# Mutational analysis of a nanobody designed against a STAS/SEC14 domain-containing protein

The target was a STAS/SEC14 domain-containing protein from Corallincola, or possibly one domain of it, and the binder was a nanobody (VHH) of 115 residues. All structures and binding outcomes described here were predicted by computation, and none came from an assay.

Target sequence: MREHGEFSLTRQGRLLRFRVKGALNLQTVQHSFDAFKQLVAQLGGQTWCCVSDIREWELFTPECLVLAQEINLWCHANGLTHEAVIVSHALMESISKKARPEEHLVATRYFTNEFDANAWLAEANCACSDQTECCAVGG

Starting nanobody: QVQLQESGGGLVQPGGSLRLSCAASGSVSSINRMGWYRQPPGKQREWVATITSKGRTYYADSVKGRFAISRDNAKNTVYLQMNDLKPEDTAVYYCNAVTDRSASWGQGTQVTVSS

In silico complex, binder last:
Amino acid sequence: MREHGEFSLTRQGRLLRFRVKGALNLQTVQHSFDAFKQLVAQLGGQTWCCVSDIREWELFTPECLVLAQEINLWCHANGLTHEAVIVSHALMESISKKARPEEHLVATRYFTNEFDANAWLAEANCACSDQTECCAVGG
Amino acid sequence: QVQLQESGGGLVQPGGSLRLSCAASGSVSSINRMGWYRQPPGKQREWVATITSKGRTYYADSVKGRFAISRDNAKNTVYLQMNDLKPEDTAVYYCNAVTDRSASWGQGTQVTVSS
């Protein structure tokens, strides 16, 4: 029995929240890419931040890893500045770094819980609420 | 905090060249990457080029082969050499720097490519 995995992606202001569960196949990774494109288009060229919760992520195939690296480059090209990655353990952090071959392209930090991730992103001016552009001075 | 100042914009004929500069000051040791975005008239801001703290460079497809980004670490300055300029390159060019705690933008410099 083959698992396809799941993702969810939501946007509130300039902050995107991405959650992954299970073992993703290539089609599911591609669908996540399409979802990012749709939500980022709503930003009108503004920069944005992301919380990526991968605590329930299980496994990438090599093909999925290559596509994930492409998505990472695309996100940078399309305004991603800060990413908080929530992991369940240190091994997952190491695996996640393979999808991000240039750690300095996007400011990325790893956390074990959502509270600390949100706190860091608020410090980086990423926790803008609806109706305000408190983080988008000049951009 | 990081402050950015762009310079080098101007009016140039199609096929010409310009070199943009972006001087960074303040907390410059914390910069993960610097880059250039541009906003064409009536359009959304779009990414142009990026240079990382490790010196790796990335380019948008529309400028690849014509533009070159480089960095002078001693001066904390990033350059964008723009060659074979086209009317489509007309835009306000913005320098950007990202640290762990911020994303900083310059005020922009106008580049106009017109005969």

Residues were numbered sequentially along each chain, without an antibody numbering scheme. The site on the target combined helical residues (His76, Ala77, Glu123), strand residues (His82, Arg109) and loops bearing Thr47, Thr81 and Glu102 to Leu105. In the starting model, the nanobody's first two complementarity-determining loops, CDR1 and CDR2, addressed His76 and the Glu102 to Leu105 loop. CDR3 ran along Thr81 and His82 and formed salt bridges with Arg109 and Glu123, while the framework residues Trp47 and Trp105 rested against target His76 and Thr47, respectively. Each trial mutated the best design so far, termed the template, and was compared with it.

(1) S53V replaced a CDR2 serine that hydrogen-bonded to target His104. The mutation was predicted to strengthen binding and entered the template. Val53 lay against His104, and binder Tyr58 gained a contact with target Glu102. Nonpolar contact with the histidine ring seemed to be worth more here than a hydrogen bond, for which water can compete.

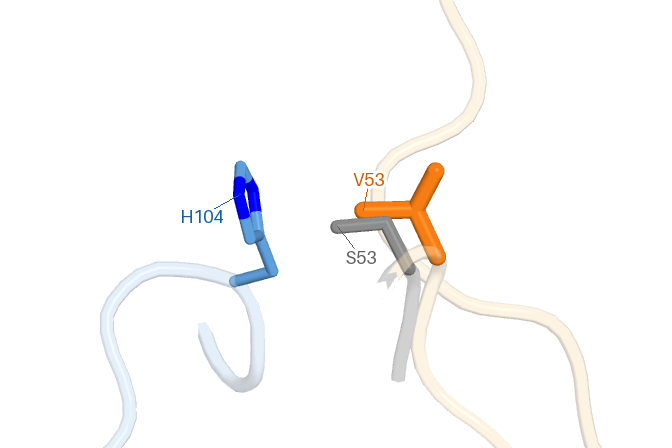
S53V is shown beside target His104, with the old side chain in gray, the new one in orange and the target in blue. The close-ups each come from a single predicted structure, whose polar contacts are dashed; a bond that most other predictions lack is treated as absent in the text.

(2) K54H altered the next CDR2 residue, a lysine that also leaned on target His104. Predicted affinity increased, and the mutation was kept alongside S53V. His54 preserved the contact and added a hydrogen bond to His104, while binder Arg56 came to rest against target Glu102. The imidazole probably suited this loop because it offered both a flat surface and a hydrogen-bonding group.

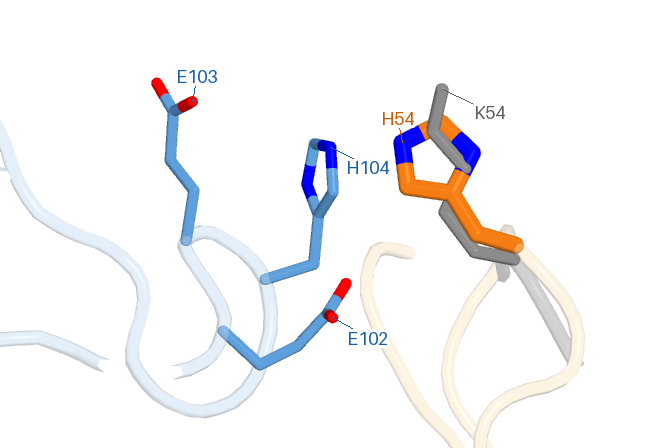
K54H is shown with target Glu102, Glu103 and His104.

(3) A103I enlarged a CDR3 alanine that sat against target Thr81. The modelled interface deteriorated sharply, and the template was retained. The nanobody could no longer be placed reliably, so no new contacts could be assigned. A bulky, branched hydrocarbon may have fitted poorly beside the target's threonines.

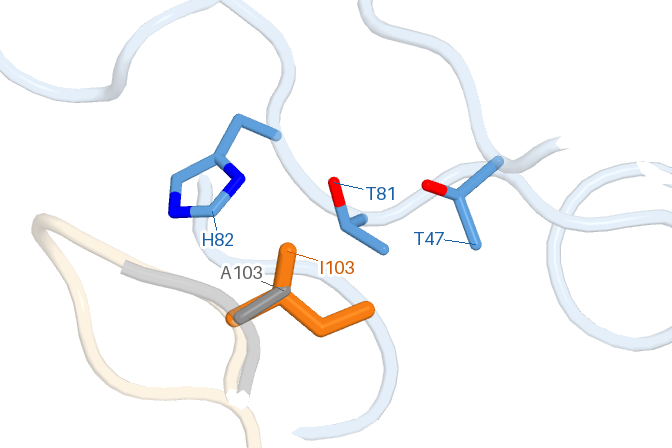
A103I is overlaid on the template's pose, near target Thr47, Thr81 and His82.

(4) S102G removed the side chain of a CDR3 serine that only grazed target His82. The variant was a much poorer predicted binder and was discarded. Its position on the target was uncertain, which the loss of so marginal a contact did not explain. Glycine may have made CDR3 too flexible to hold its shape.

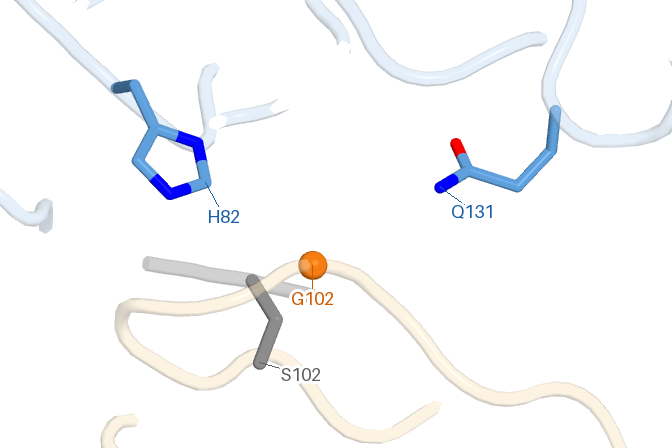
S102G is shown with target His82 and Gln131.

(5) T52S took a methyl group from a CDR2 threonine in contact with target Glu102 and Leu105. This was expected to hurt binding and was not adopted. Ser52 instead touched and hydrogen-bonded to target Glu103, which binder His54 now also contacted, but Val53 and His54 both lost their hold on His104. The methyl group probably helped to keep CDR2 aligned with the target loop.

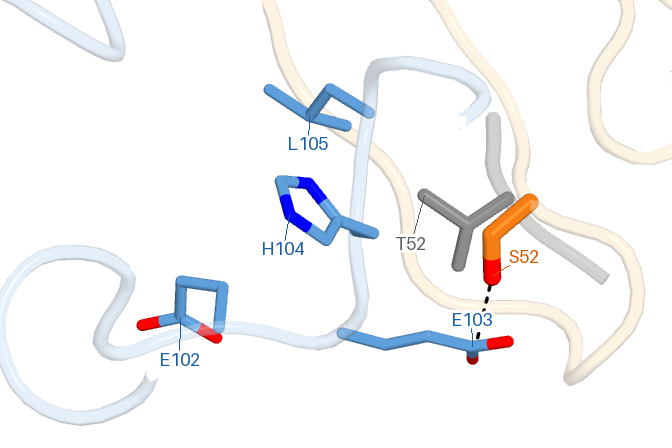
T52S is shown beside target Glu102, Glu103, His104 and Leu105.

(6) A103P put proline in place of the CDR3 alanine next to target Thr81. Predicted affinity decreased greatly, leaving the template unchanged. No dependable arrangement of the complex emerged. Proline restricts the backbone and lacks an amide hydrogen, and either property could have distorted this end of CDR3.

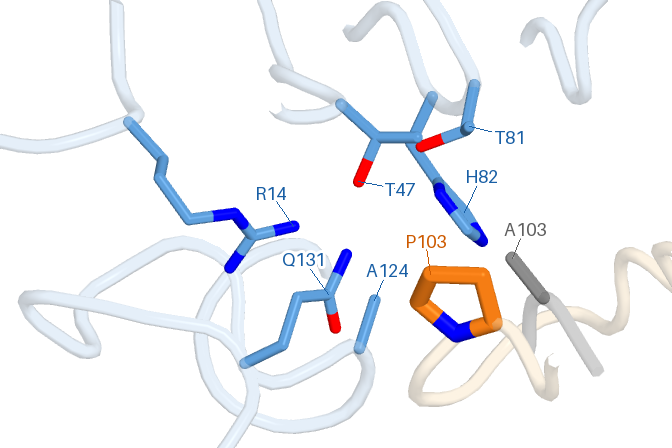
A103P is shown among target residues including Thr47, Thr81 and His82.

(7) V53T exchanged a methyl group for a hydroxyl on the CDR2 valine that lay against target His104. It was predicted to weaken binding considerably, so valine stayed. Thr53 made no persistent target contact, and His54 lost its hydrogen bond to His104, although framework Arg45 gained a contact with target Gly45. Because threonine and valine are similar in shape, the result suggested that nonpolar character mattered here.

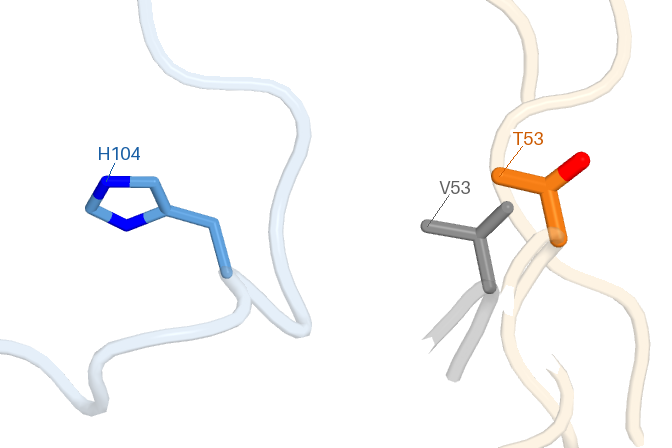
V53T is shown next to target His104.

(8) R56K/V98P changed both CDR2 Arg56, which lay along target Glu102 in a salt bridge, and CDR3 Val98, which touched target Thr81. The pair gave a far poorer predicted binder and was set aside. The binding geometry was too uncertain to interpret. Lysine's shorter reach or proline's backbone constraint might have been responsible, but their effects could not be separated.

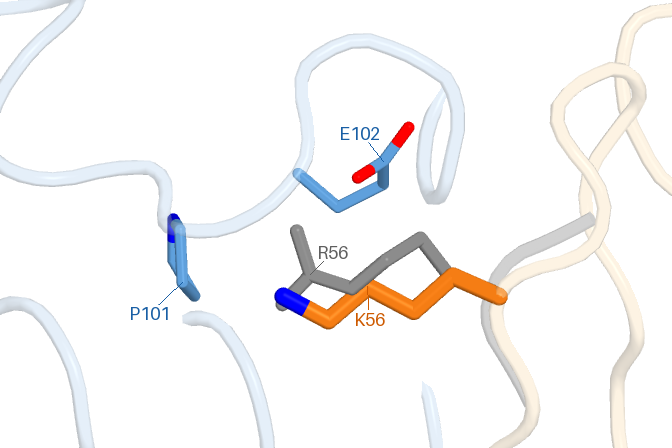
R56K is shown near target Pro101 and Glu102, with the variant overlaid on the template's pose.

(9) R56S substituted a short, neutral side chain for the arginine paired with target Glu102. The modelled interface deteriorated markedly, and Arg56 was retained. Ser56 found no stable partner and the nanobody shifted, losing the contact of Val53 with target His104 and a backbone hydrogen bond between Asp100 and target Trp120. The arginine therefore appeared to help orient the whole binder.

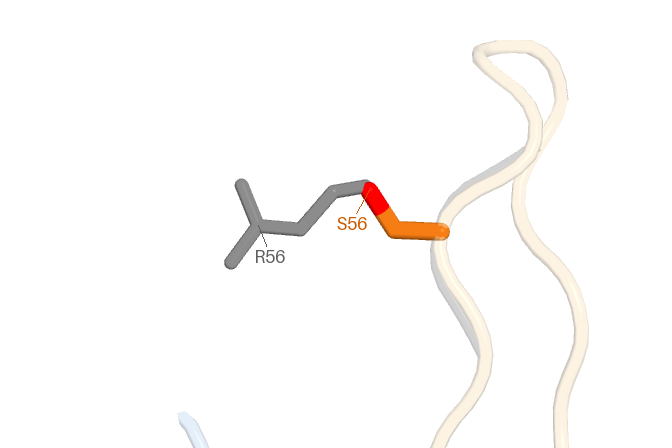
R56S is shown with the template overlaid on the new pose and no target residue near enough to be drawn.

(10) R56M/R101D replaced the arginine paired with target Glu102 and reversed the charge of CDR3 Arg101, which formed a salt bridge with target Glu123 while lying near the like-charged Arg109. A large decrease in predicted affinity followed, and neither mutation was kept. The complex could not be modelled with confidence. Both mutations removed a positive partner for a target glutamate, a plausible cause, although the share of each was unknown.

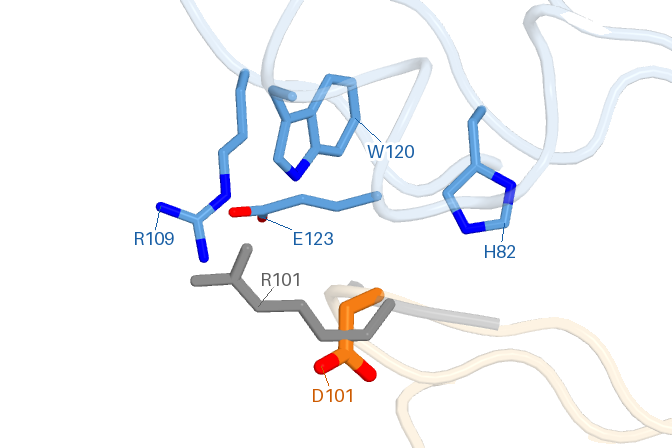
R101D is shown near target His82, Arg109, Trp120 and Glu123, with the variant overlaid on the template's pose.

(11) V53P introduced proline where the CDR2 valine met target His104. Binding was predicted to weaken, and the template stood. Pro53 still touched His104, but His54 lost both its contact and its hydrogen bond with that residue, and Arg56 no longer lay closely against target Glu102. Proline apparently supplied a nonpolar surface at the cost of displacing its neighbours.

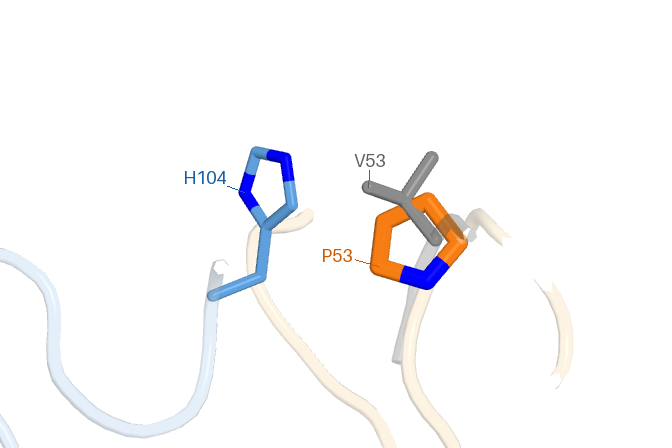
V53P is shown beside target His104.

(12) N32L/A103N changed a CDR1 asparagine touching target His104 together with the CDR3 alanine touching target Thr81. The modelled interface improved greatly, and the double mutant became the template. Leu32 kept the His104 contact and reached target Ala107, while Asn103 exchanged the Thr81 contact for a hydrogen bond to target Thr47. Broader nonpolar contact and the new polar bond could both have contributed, since neither mutation was tested alone.

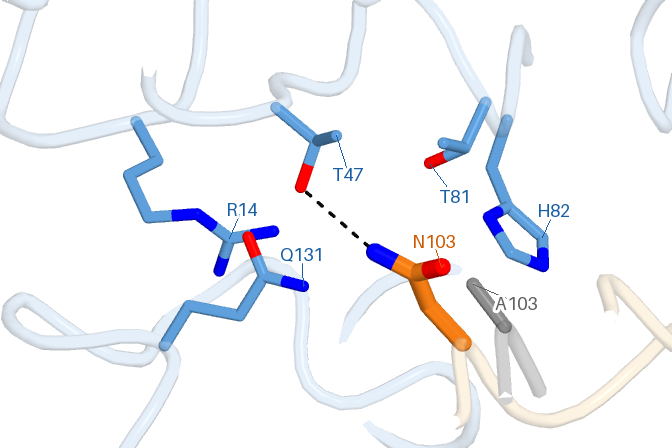
A103N is shown with target Arg14, Thr47, Thr81, His82 and Gln131.

(13) D100E lengthened a CDR3 aspartate that formed a salt bridge with target Arg109 and met Trp120 through packing and hydrogen bonds. Predicted affinity was essentially unchanged, and the template kept Asp100. Glu100 preserved the salt bridge and the backbone hydrogen bond to Trp120, lost the other Trp120 contacts and added a backbone hydrogen bond to target His82. Negative charge may thus have mattered more than side-chain length.

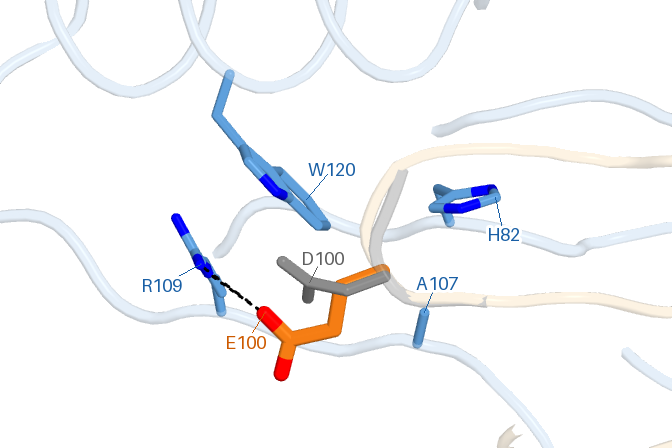
D100E is shown with target His82, Ala107, Arg109 and Trp120.

(14) R101E reversed the charge of the CDR3 arginine that paired with target Glu123 and lay close to Arg109. This was expected to hurt binding severely and was rejected. Glu101 only brushed target His82, Glu123 and Ala124, and a new backbone hydrogen bond between binder Asp100 and His82 did not compensate. The arginine's attraction to Glu123 presumably outweighed any repulsion from Arg109.

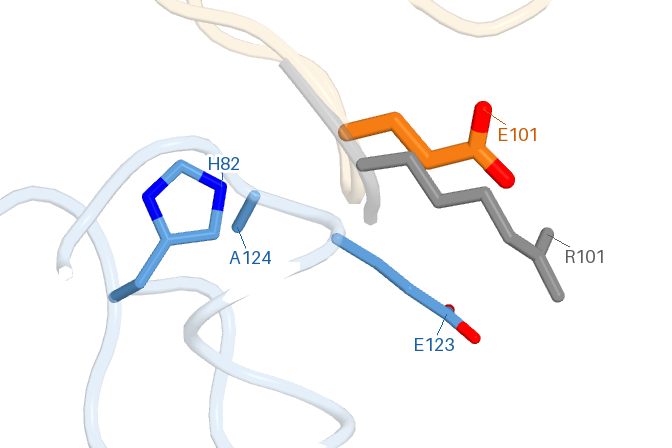
R101E is shown with target His82, Glu123 and Ala124.

(15) N103S shortened the CDR3 residue that hydrogen-bonded to target Thr47. Predicted affinity decreased steeply, so asparagine remained. Ser103 lacked that bond and rested against target Thr81, as alanine had. With Leu32 still present, this indicated that Asn103 mattered in its own right, probably because its amide could reach Thr47.

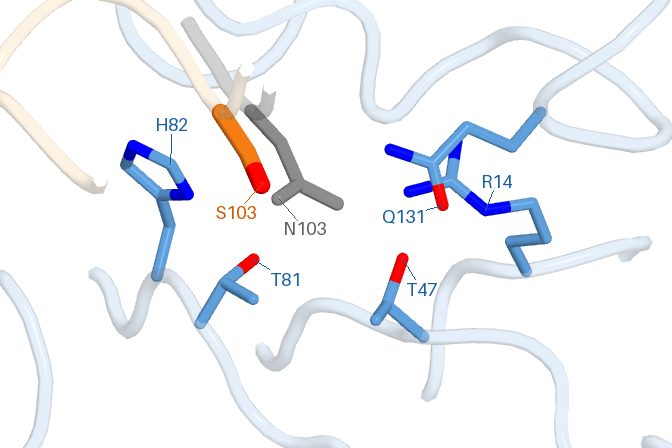
N103S is shown among target residues including Thr47, Thr81 and His82.

(16) V98R/N103D placed charges at two CDR3 positions, where valine touched target Thr81 and asparagine hydrogen-bonded to target Thr47. The result was a much poorer predicted binder, which was not carried forward. No trustworthy placement was obtained. Arginine may have crowded Thr81, or aspartate may have failed because it lacks asparagine's hydrogen-bond donor, but the trial did not distinguish these possibilities.

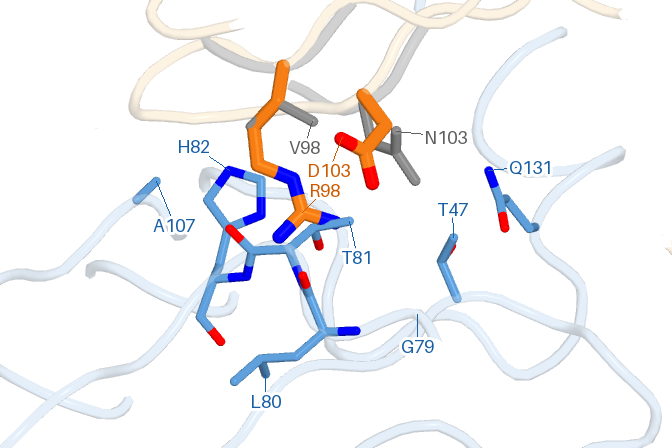
V98R/N103D is overlaid on the template's pose, near target residues including Thr47, Thr81 and His82.

The best design was the template established in trial 12. It carried N32L/S53V/K54H/A103N, had a confidently modelled interface and was a far better predicted binder than the starting nanobody.

Final nanobody: QVQLQESGGGLVQPGGSLRLSCAASGSVSSILRMGWYRQPPGKQREWVATITVHGRTYYADSVKGRFAISRDNAKNTVYLQMNDLKPEDTAVYYCNAVTDRSNSWGQGTQVTVSS

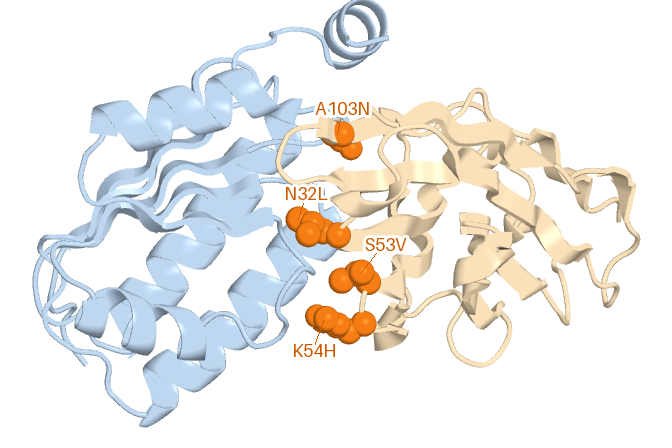
The final complex is shown with the target in pale blue, the binder in pale orange and the side chains of N32L/S53V/K54H/A103N as orange spheres.

Overall, the predictions favored a binder that held two parts of the site. At the target's Glu102 to Leu105 loop, they favored nonpolar Val53 and hydrogen-bonding His54 against His104, Thr52 against Leu105, and the long, positive Arg56 opposite Glu102. Leu32 extended this patch, although its separate value was not established. In CDR3, they favored an acidic residue at position 100 for target Arg109, a positive one at 101 for Glu123, and a neutral amide at 103 for Thr47. Binder Arg33, Trp47 and Thr50 surrounded target His76 but were never varied, and Val98 on target Thr81 was changed only in double mutants.

The changes to avoid, according to the predictions, were a polar side chain at binder position 53, trimming Thr52, Arg56 or Asn103 to serine, reversing the charge at 101, and hydrophobic bulk at 103. Proline and glycine were also disfavored wherever they were introduced into the binding loops.